# Mutating an antibody Fv against a Bacillota HTH cro/C1-type domain protein

The target was an HTH cro/C1-type domain-containing protein from Bacillota, and the sequence used may represent one domain of it. The site considered here spanned helices and loops in its N-terminal and C-terminal regions.

Target sequence: MSTVDKIKDLCISKDITPTELERILGFGKGVIRNWDKVSPTSDKLKRVADYFNVTTDYLLGRSDQSKIVYDEELTEDEKTAVKAFLDTFRKMKKSK

Starting Fv: VH: QVQLVQSGAELKKPGSSVKVSCKASGYTSSVRVINWVKQAPGQGLEWIGRIFLRSGRTHYNQDFKDKATLTVDKSTNTAYMELSSLRSEDTAVYYCARQFLYSLFDWGQGTLVTVSS VL: DIQMTQSPSTLSASVGDRVTITCKASENIMIFLSWYQQKPGKAPKLLIYGAIFLQTGVPSRFSGSGSGTDFTLTISSLQPDDFATYYCGQMDNYLVTFGQGTKVEVK

Here is the predicted structure of the unmutated complex.
């Protein structure tokens, strides 16, 4: 999975869009999407990692540990739905 | 369970404005994004825009950018849609809906806005 | 903007029939596709999210399939409660687009 794909998965787990993440972090529109083409600065990557409470190594694919961070504010049914959605989205990306 | 309750029907004259409310109740901590949808009589669904309740940030369908203004009162968990310069084409049922997992999970009951002279 | 094309626009069916409604996206929307049911005078109701996931409380005779650009809603055995209008919707590009709707009516 690319760094951009991992960030999209994390956005789903927090029920935000990549556009909202860019706004929260003070990035320009489309900055994160462009990271498939242009490497992020270490500062920007760290700020994304800090927001999701993951490591920069995870975002860069240098760690094999996958961590799905569920929002505490979701009901149990909603957490189940997030997990099912993420599992299906990941399988689709891998089959490309 | 989340419930979205909308304000009542409105009868308006052309050129006036209307403000429709959408109040979330129940398990409101998971209500983060409210979308607004128009349905003209006998027609399909048309997306107006969305508002992010915590930040107040909005996204608009370009067709509604000069027609609709979305706002939020965070203290009451109430989203608002204001329609300006009302014309007969604005006669429709307007729905609010809670966004979750890139889908509209919970819908308000709808608010009929009728514009006639 | 992404266009969502439903077919058919109107479908006449009898109780017990297998009903199939299709939705085609003008661009790849992956799994970001939902199905909604609407009865006259009522708000739309979510049936399927993520192309294939059945919402809580929706009867198991409803199912969704597809990914990418081609999606299908299936009702395995139509019931009287299923005569309604069905919409697909997508949200992949941060905008929301609905199909034109499919009215399922009594034959």
């Amino acid at each position: 999975m690319s760094t951009v794909d991992k960030i999209k998965d994390l956005c789903i787990s927090k029920d935000i869009t990549p556009t909202e993440l860019e706004r929260i972090l003070g990035f320009g529109k489309g900055v994160i999407r462009n990271w498939d083409k242009v490497s992020p600065t270490s500062d920007k990557l760290k700020r994304v990692a800090d927001y999701f409470n993951v490591t920069t190594d995870y975002l860069l694919g240098r760690s094999d540990q996958s961590k799905i961070v569920y929002d505490e504010e979701l009901t149990e049914d909603e957490k189940t739905a997030v997990k099912a959605f993420l599992d299906t989205f990941r399988k689709m990306k891998k089959s490309k | 369970q989340v419930q979205l309750v909308q304000s009542g029907a409105e009868l308006k004259k052309p050129g006036s404005s209307v403000k429709v409310s959408c109040k979330a109740s129940g398990y409101t901590s998971s209500v983060r994004v409210i979308n607004w949808v128009k349905q003209a009589p006998g027609q399909g669904l048309e997306w107006i825009g969305r508002i992010f309740l915590r930040s107040g940030r909005t996204h608009y369908n370009q067709d509604f950018k000069d027609k609709a203004t979305l706002t939020v009162d965070k203290s009451t968990n109430t989203a608002y849609m204001e329609l300006s310069s009302l014309r007969s084409e604005d006669t429709a049922v307007y729905y609010c809906a809670r966004q979750f997992l890139y889908s509209l999970f919970d819908w308000g009951q709808g608010t009929l806005v009728t514009v006639s002279s | 903007d992404i266009q969502m094309t439903q077919s058919p626009s109107t479908l006449s069916a009898s109780v017990g029939d297998r009903v199939t409604i299709t939705c085609k996206a003008s661009e790849n929307i992956m799994i970001f596709l939902s199905w909604y049911q609407q009865k006259p005078g009522k708000a739309p109701k979510l049936l399927i999210y993520g192309a294939i996931f059945l919402q809580t409380g929706v009867p198991s005779r409803f199912s969704g399939s597809g990914s990418g650009t081609d999606f299908t809603l299936t009702i395995s055995s139509l019931q009287p409660d299923d005569f309604a209008t069905y919409y697909c919707g997508q949200m992949d590009n941060y905008l929301v687009t609905f199909g034109q709707g499919t009215k399922v009516e009594v034959k």

All structures and effects on binding described here were computed by a structure prediction model, and none was measured in a laboratory. Residues are numbered sequentially along each chain, not by an antibody numbering scheme.

## Trial 1

Heavy-chain L101N replaced a hydrophobic CDR-H3 side chain with a polar amide. The starting design had no reliably predicted binding position, so the leucine's contacts were unknown. The mutant scored below the start. It could not be placed reliably either, leaving no contacts to explain the result.

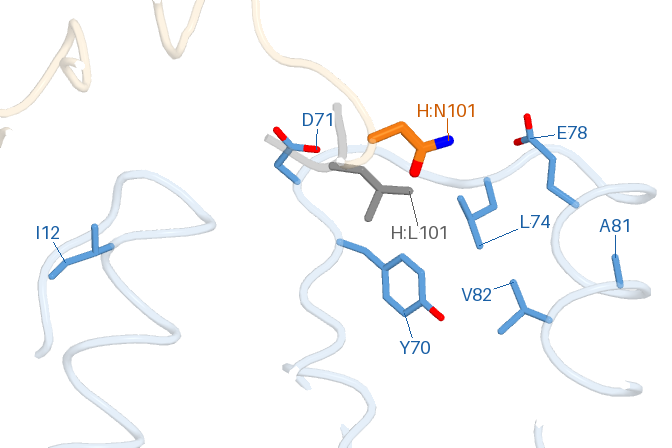
Heavy-chain L101N is shown with the old side chain in gray, the new one in orange, and target residues including Leu74, Glu78 and Val82 in blue. These views use one predicted model apiece and draw its polar contacts as dashes; the text goes by what most predictions agree on, which may be fewer bonds.

## Trial 2

Heavy-chain R32Y removed a positive charge from CDR-H1, and heavy-chain F100L removed an aromatic ring from CDR-H3. The pair made a poorer predicted binder than the start. Its placement remained uncertain, and the two effects could not be separated.

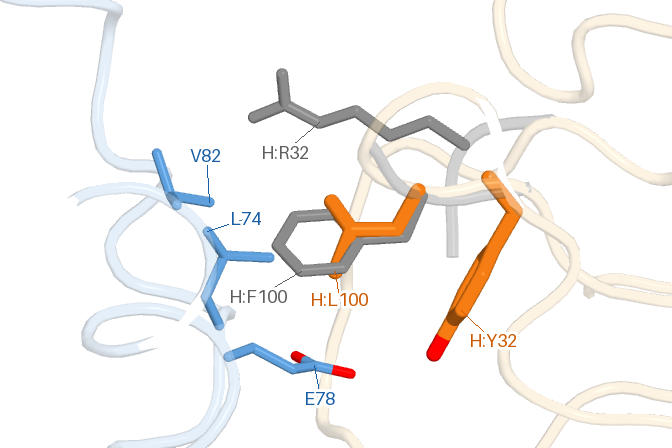
Heavy-chain F100L and R32Y are shown with target Leu74, Glu78 and Val82, with the old binder overlaid on the new pose.

## Trial 3

Heavy-chain L101F enlarged the CDR-H3 leucine to an aromatic residue, while light-chain T56A removed a hydroxyl from CDR-L2. This design scored below the start and had no dependable interface to interpret.

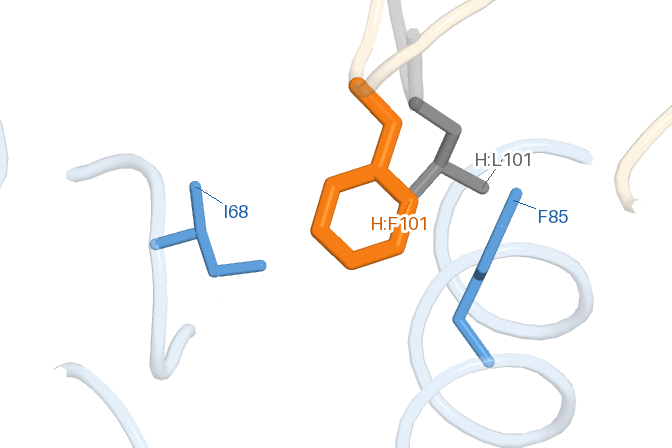
An overlay shows heavy-chain L101F with target Ile68 and Phe85.

## Trial 4

Heavy-chain L101T introduced a smaller, branched, polar side chain. The result was a poorer predicted binder than the start, again with no settled orientation. Together with trial 1, it hinted that a polar residue suited this position less well than leucine.

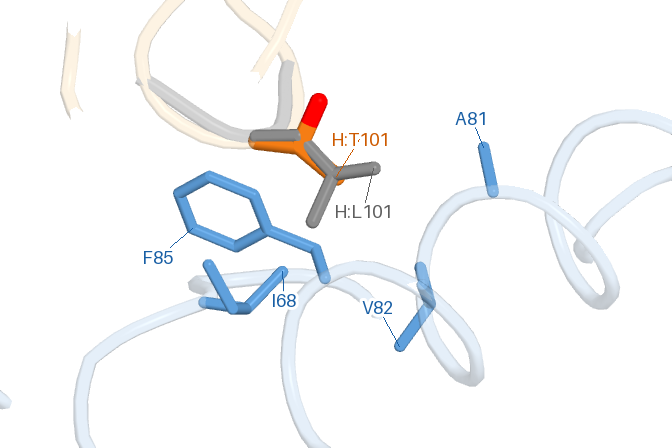
An overlay shows heavy-chain L101T with target Ile68, Ala81, Val82 and Phe85.

## Trial 5

Heavy-chain L101H and light-chain M30S, in CDR-L1, each exchanged a hydrophobic side chain for a more polar one. The mutant scored below the start, which remained the best design so far. The modelled complex was too uncertain to supply a reason.

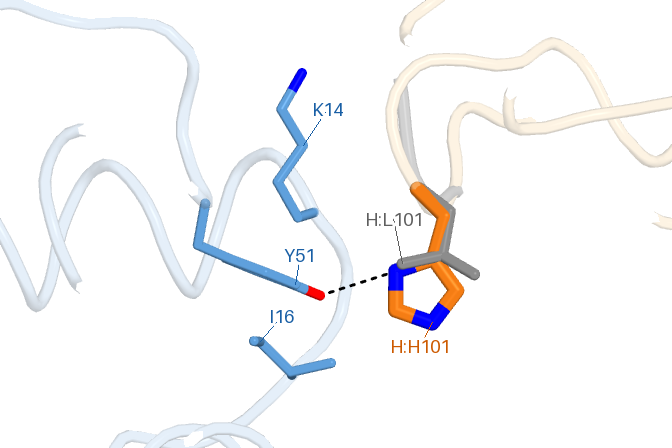
An overlay shows heavy-chain L101H with target Lys14, Ile16 and Tyr51.

## Trial 6

Heavy-chain S55D in CDR-H2 and light-chain N93D in CDR-L3 replaced two neutral residues with aspartates. This was a far better predicted binder than the start, and both mutations were carried forward.

The Fv now took up a well-defined position. Light-chain Asp93 formed hydrogen bonds to target Thr17 and Thr19, including the Thr19 backbone, and a salt bridge with target Arg33. Heavy-chain Asp55 made no consistent contact. A carboxylate is well suited to accepting hydrogen bonds from clustered hydroxyl and backbone NH groups, so the light-chain mutation seemed the likelier cause, although neither was tested alone.

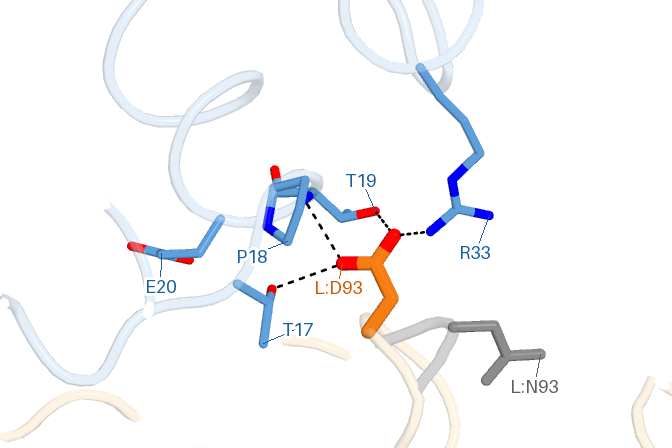
An overlay shows light-chain N93D with target Thr17, Pro18, Thr19, Glu20 and Arg33.

## Trial 7

Heavy-chain S29Y altered a CDR-H1 serine that lay against target Glu73. Light-chain F32Y added a hydroxyl to a CDR-L1 ring that rested on target Phe85 and Phe89. The design scored far below the best design so far.

Heavy-chain Tyr29 only grazed target Glu73, while light-chain Tyr32 kept both aromatic partners and reached target Thr17 and Pro18. Some contacts appeared elsewhere, but heavy-chain Arg32 and Phe100 lost their packing against target Asp15, as did heavy-chain Phe52 against target Glu20. The added bulk may have shifted the interface.

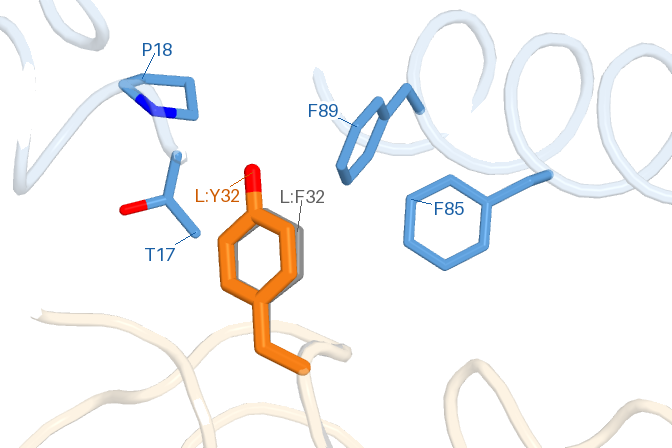
An overlay shows light-chain F32Y with target Thr17, Pro18, Phe85 and Phe89.

## Trial 8

Heavy-chain L101M and Y102F changed adjacent CDR-H3 residues. The leucine had nestled against target Ala81, Val82 and Phe85, with its backbone hydrogen-bonded to target Asp15. The tyrosine had touched target Ile12 and Thr17 and hydrogen-bonded to the target Ile16 backbone. The double mutant was a far poorer predicted binder than the best design so far.

The methionine kept the backbone bond but no longer touched target Ala81. The phenylalanine contacted more of the target, including Phe85, yet lost the bond to Ile16. Heavy-chain packing on target Asp15 and Glu20 was also lost elsewhere. The added contacts apparently did not compensate for these losses.

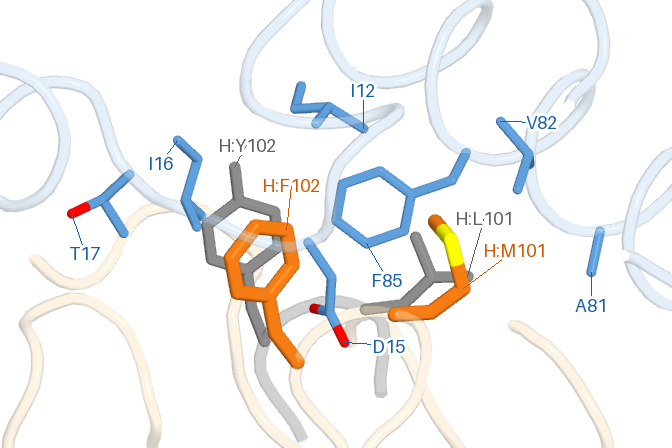
Heavy-chain Y102F and L101M are shown with target residues including Ile12, Asp15, Ile16, Ala81 and Phe85.

## Trial 9

Heavy-chain R57I replaced a CDR-H2 arginine that formed a salt bridge with target Glu20. It scored about level with the best design so far and was not kept. The isoleucine leaned on target Arg23 instead, suggesting that the salt bridge was dispensable or that the new packing offset its loss.

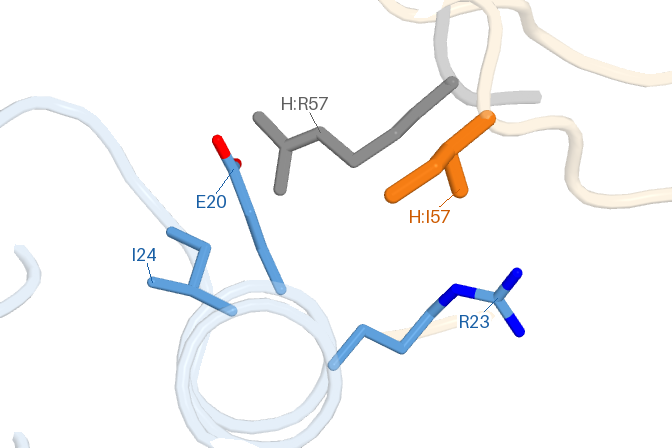
Heavy-chain R57I is shown with target Glu20, Arg23 and Ile24.

## Trial 10

Light-chain F32L removed the ring that met target Phe85 and Phe89. Light-chain G50K put a long, charged residue in CDR-L2, where glycine had just brushed target Phe85. The mutant scored far below the best design so far and could no longer be placed with confidence. Lost aromatic packing or a lysine crowding the hydrophobic surface could each have been responsible.

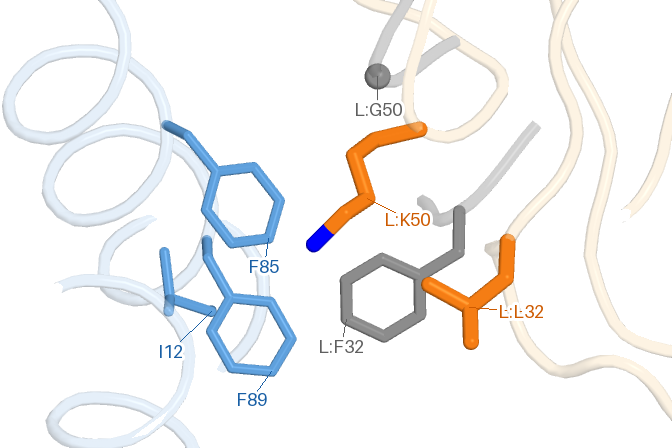
Light-chain F32L and G50K are shown with target Ile12, Phe85 and Phe89.

## Trial 11

Light-chain L33V shortened a CDR-L1 residue with no persistent target contact. Light-chain D93N reverted the aspartate that engaged target Thr17, Thr19 and Arg33. This was a far poorer predicted binder than the best design so far.

The defined binding position disappeared even though heavy-chain Asp55 remained. That supported a central role for light-chain Asp93, although the valine might also have disturbed its own loop.

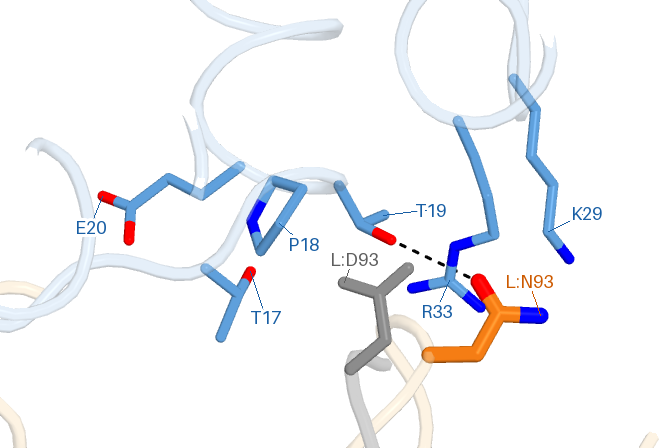
Light-chain D93N is shown with target residues including Thr17, Thr19 and Arg33.

## Trial 12

Heavy-chain S30R enlarged a CDR-H1 serine in marginal contact with target Glu73 and Glu78. Heavy-chain Y102W enlarged the tyrosine that met target Ile12, Ile16 and Thr17. Together they scored far below the best design so far. No trustworthy interface remained, so crowding by either larger residue was only a possible explanation.

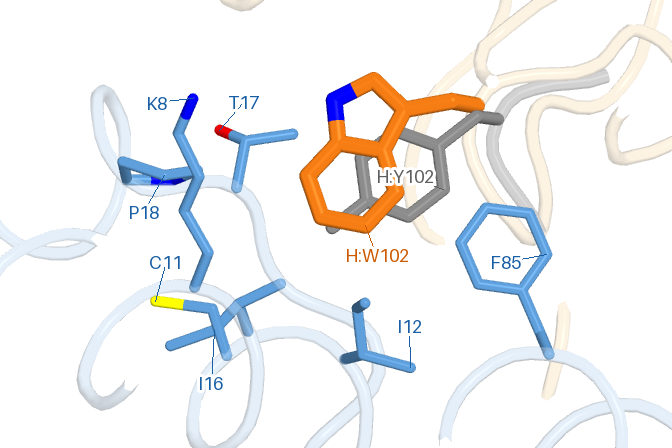
Heavy-chain Y102W is shown with target residues including Ile12, Ile16, Thr17 and Phe85.

## Trial 13

Heavy-chain S29N changed the serine beside target Glu73, and heavy-chain L101F changed the leucine seated on target Ala81, Val82 and Phe85. A far poorer predicted binder than the best design so far resulted, and its orientation was unresolved. The rigid ring may have fitted the helix surface less well than leucine, but its effect was not isolated here or in trial 3.

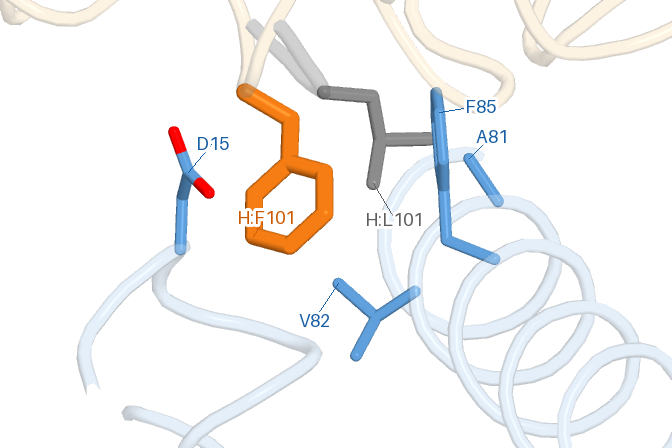
Heavy-chain L101F is shown with target Asp15, Ala81, Val82 and Phe85.

## Trial 14

Light-chain F53I replaced a CDR-L2 ring that lay across target Ala84, Phe85 and Thr88. The mutant scored above the trial 6 design and became the best design so far.

The isoleucine retained target Ala84 and Phe85. Nearby, light-chain Ile52 took over the contact with target Thr88, and light-chain Tyr49 reached target Phe85. The smaller side chain may have let its neighbours settle closer to this helix.

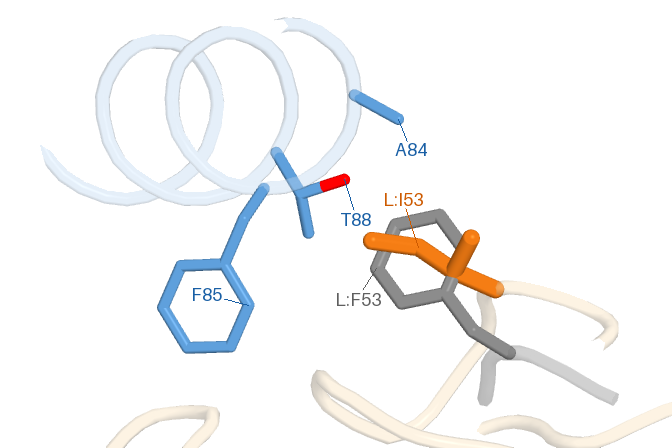
Light-chain F53I is shown with target Ala84, Phe85 and Thr88.

## Trial 15

Heavy-chain R54Q and R57Y removed two positive charges from CDR-H2. The first arginine had scarcely reached target Glu73. The second had formed a salt bridge with target Glu20 while lying against the like-charged target Arg23. The pair gave a better predicted binder than the trial 14 design, and both mutations were kept.

Heavy-chain Gln54 had no stable contact, and heavy-chain Tyr57 rested against target Arg23. New salt bridges linked heavy-chain Asp55 to target Arg23 and heavy-chain Arg32 to target Glu20, although that Arg32 gave up bonds to target Lys14 and Asp71. Reduced repulsion may have allowed better charge pairing. Because R57I had made little difference earlier, the tyrosine ring or R54Q may also have mattered.

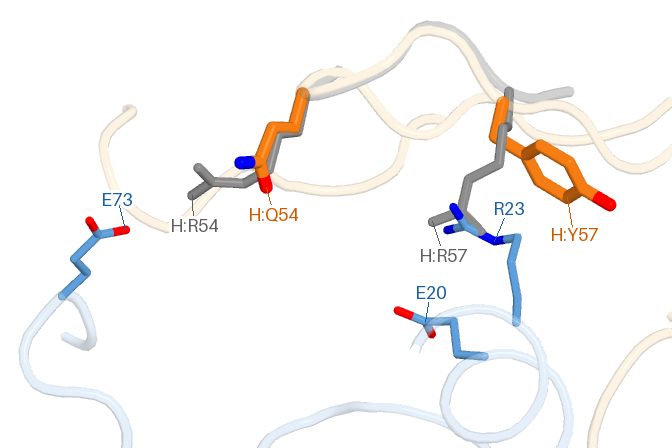
Heavy-chain R57Y and R54Q are shown with target Glu20, Arg23 and Glu73.

## Trial 16

Heavy-chain Y102W was made alone. The tyrosine had contacted target Ile12, Thr17 and Phe85 and hydrogen-bonded to the target Ile16 backbone. The mutant scored far below the best design so far.

Tryptophan kept the hydrogen bond and touched target Thr17 and Pro18, but lost Ile12 and Phe85. Phenylalanine in trial 8 had shown the converse, touching those two residues without the bond. Tyrosine seemed to be favored because it could supply both the packing and the bond.

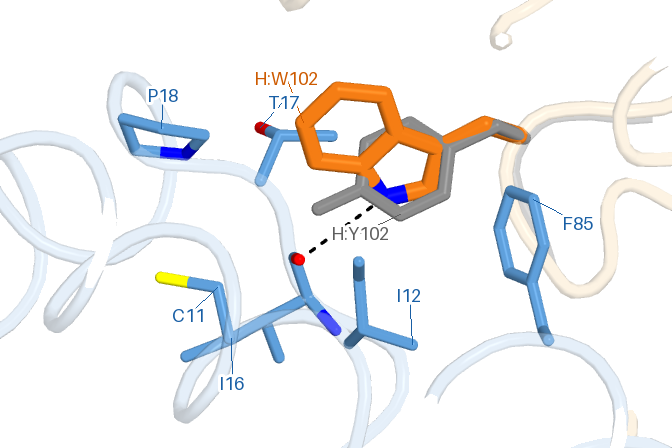
Heavy-chain Y102W is shown with target Cys11, Ile12, Ile16, Thr17, Pro18 and Phe85.

## Trial 17

Heavy-chain F52D put an acid in place of a CDR-H2 ring that touched target Glu20. Light-chain I31V trimmed a CDR-L1 residue that contacted target Phe85, Thr88, Phe89 and Met92. This design was a poorer predicted binder than the best design so far.

Heavy-chain Asp52 gained a salt bridge with target Arg23 but sat near the negative target Glu20. Light-chain Val31 no longer reached either target phenylalanine, and heavy-chain Tyr102 lost its hydrogen bond and part of its packing. Repulsion, looser hydrophobic contact or both could have accounted for the decline.

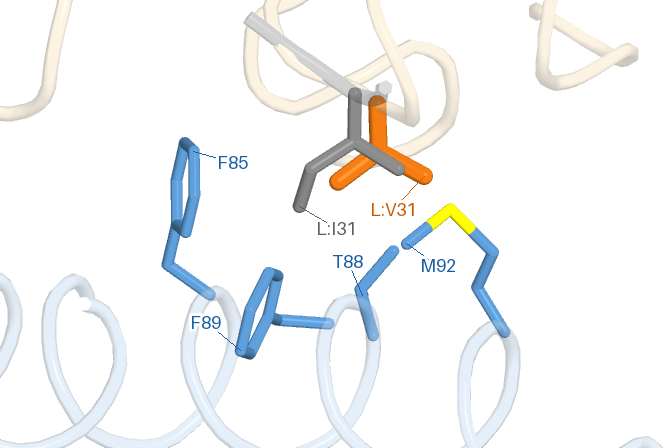
Light-chain I31V is shown with target Phe85, Thr88, Phe89 and Met92.

## The final design and what the target favored

The best design overall came from trial 15 and carried heavy-chain R54Q, S55D and R57Y with light-chain F53I and N93D. It was a far better predicted binder than the start and had a confidently modelled interface.

Final Fv: VH: QVQLVQSGAELKKPGSSVKVSCKASGYTSSVRVINWVKQAPGQGLEWIGRIFLQDGYTHYNQDFKDKATLTVDKSTNTAYMELSSLRSEDTAVYYCARQFLYSLFDWGQGTLVTVSS VL: DIQMTQSPSTLSASVGDRVTITCKASENIMIFLSWYQQKPGKAPKLLIYGAIILQTGVPSRFSGSGSGTDFTLTISSLQPDDFATYYCGQMDDYLVTFGQGTKVEVK

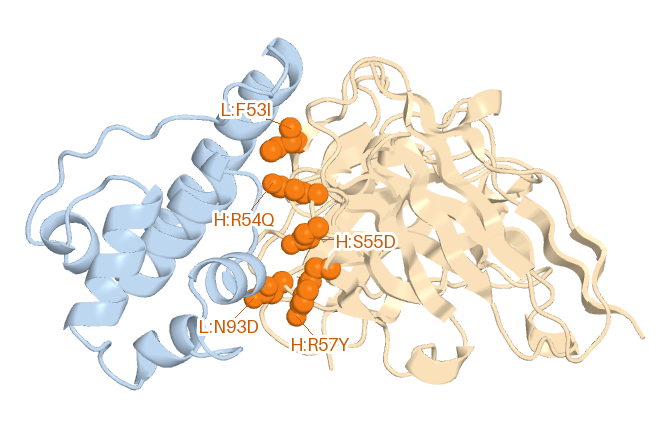
The final complex is shown with the target in pale blue, the binder in pale orange, and side chains that differ from the start as orange spheres.

The predictions favored an aspartate at light-chain position 93, accepting hydrogen bonds from target Thr17 and Thr19. Along the target helix from Ala81 to Met92, they favored closely fitted hydrophobic residues: light-chain Ile31, Phe32 and Ile53, and heavy-chain Leu101. Heavy-chain Tyr102 joined the two regions by touching target Ile12 and Phe85 while bonding to the Ile16 backbone. Around target Glu20 and Arg23, the preferred arrangement combined complementary charges, heavy-chain Arg32 and Asp55, with the uncharged rings of heavy-chain Phe52 and Tyr57.

The predictions argued most directly against tryptophan at heavy-chain position 102 and, in the starting design, small polar residues at heavy-chain position 101. Less certainly, because the mutations came in pairs, they disfavored extra bulk at heavy-chain positions 29 and 30, replacing light-chain Ile31 or Phe32, a lysine beside target Phe85, an acid beside target Glu20, and losing the charge of light-chain Asp93.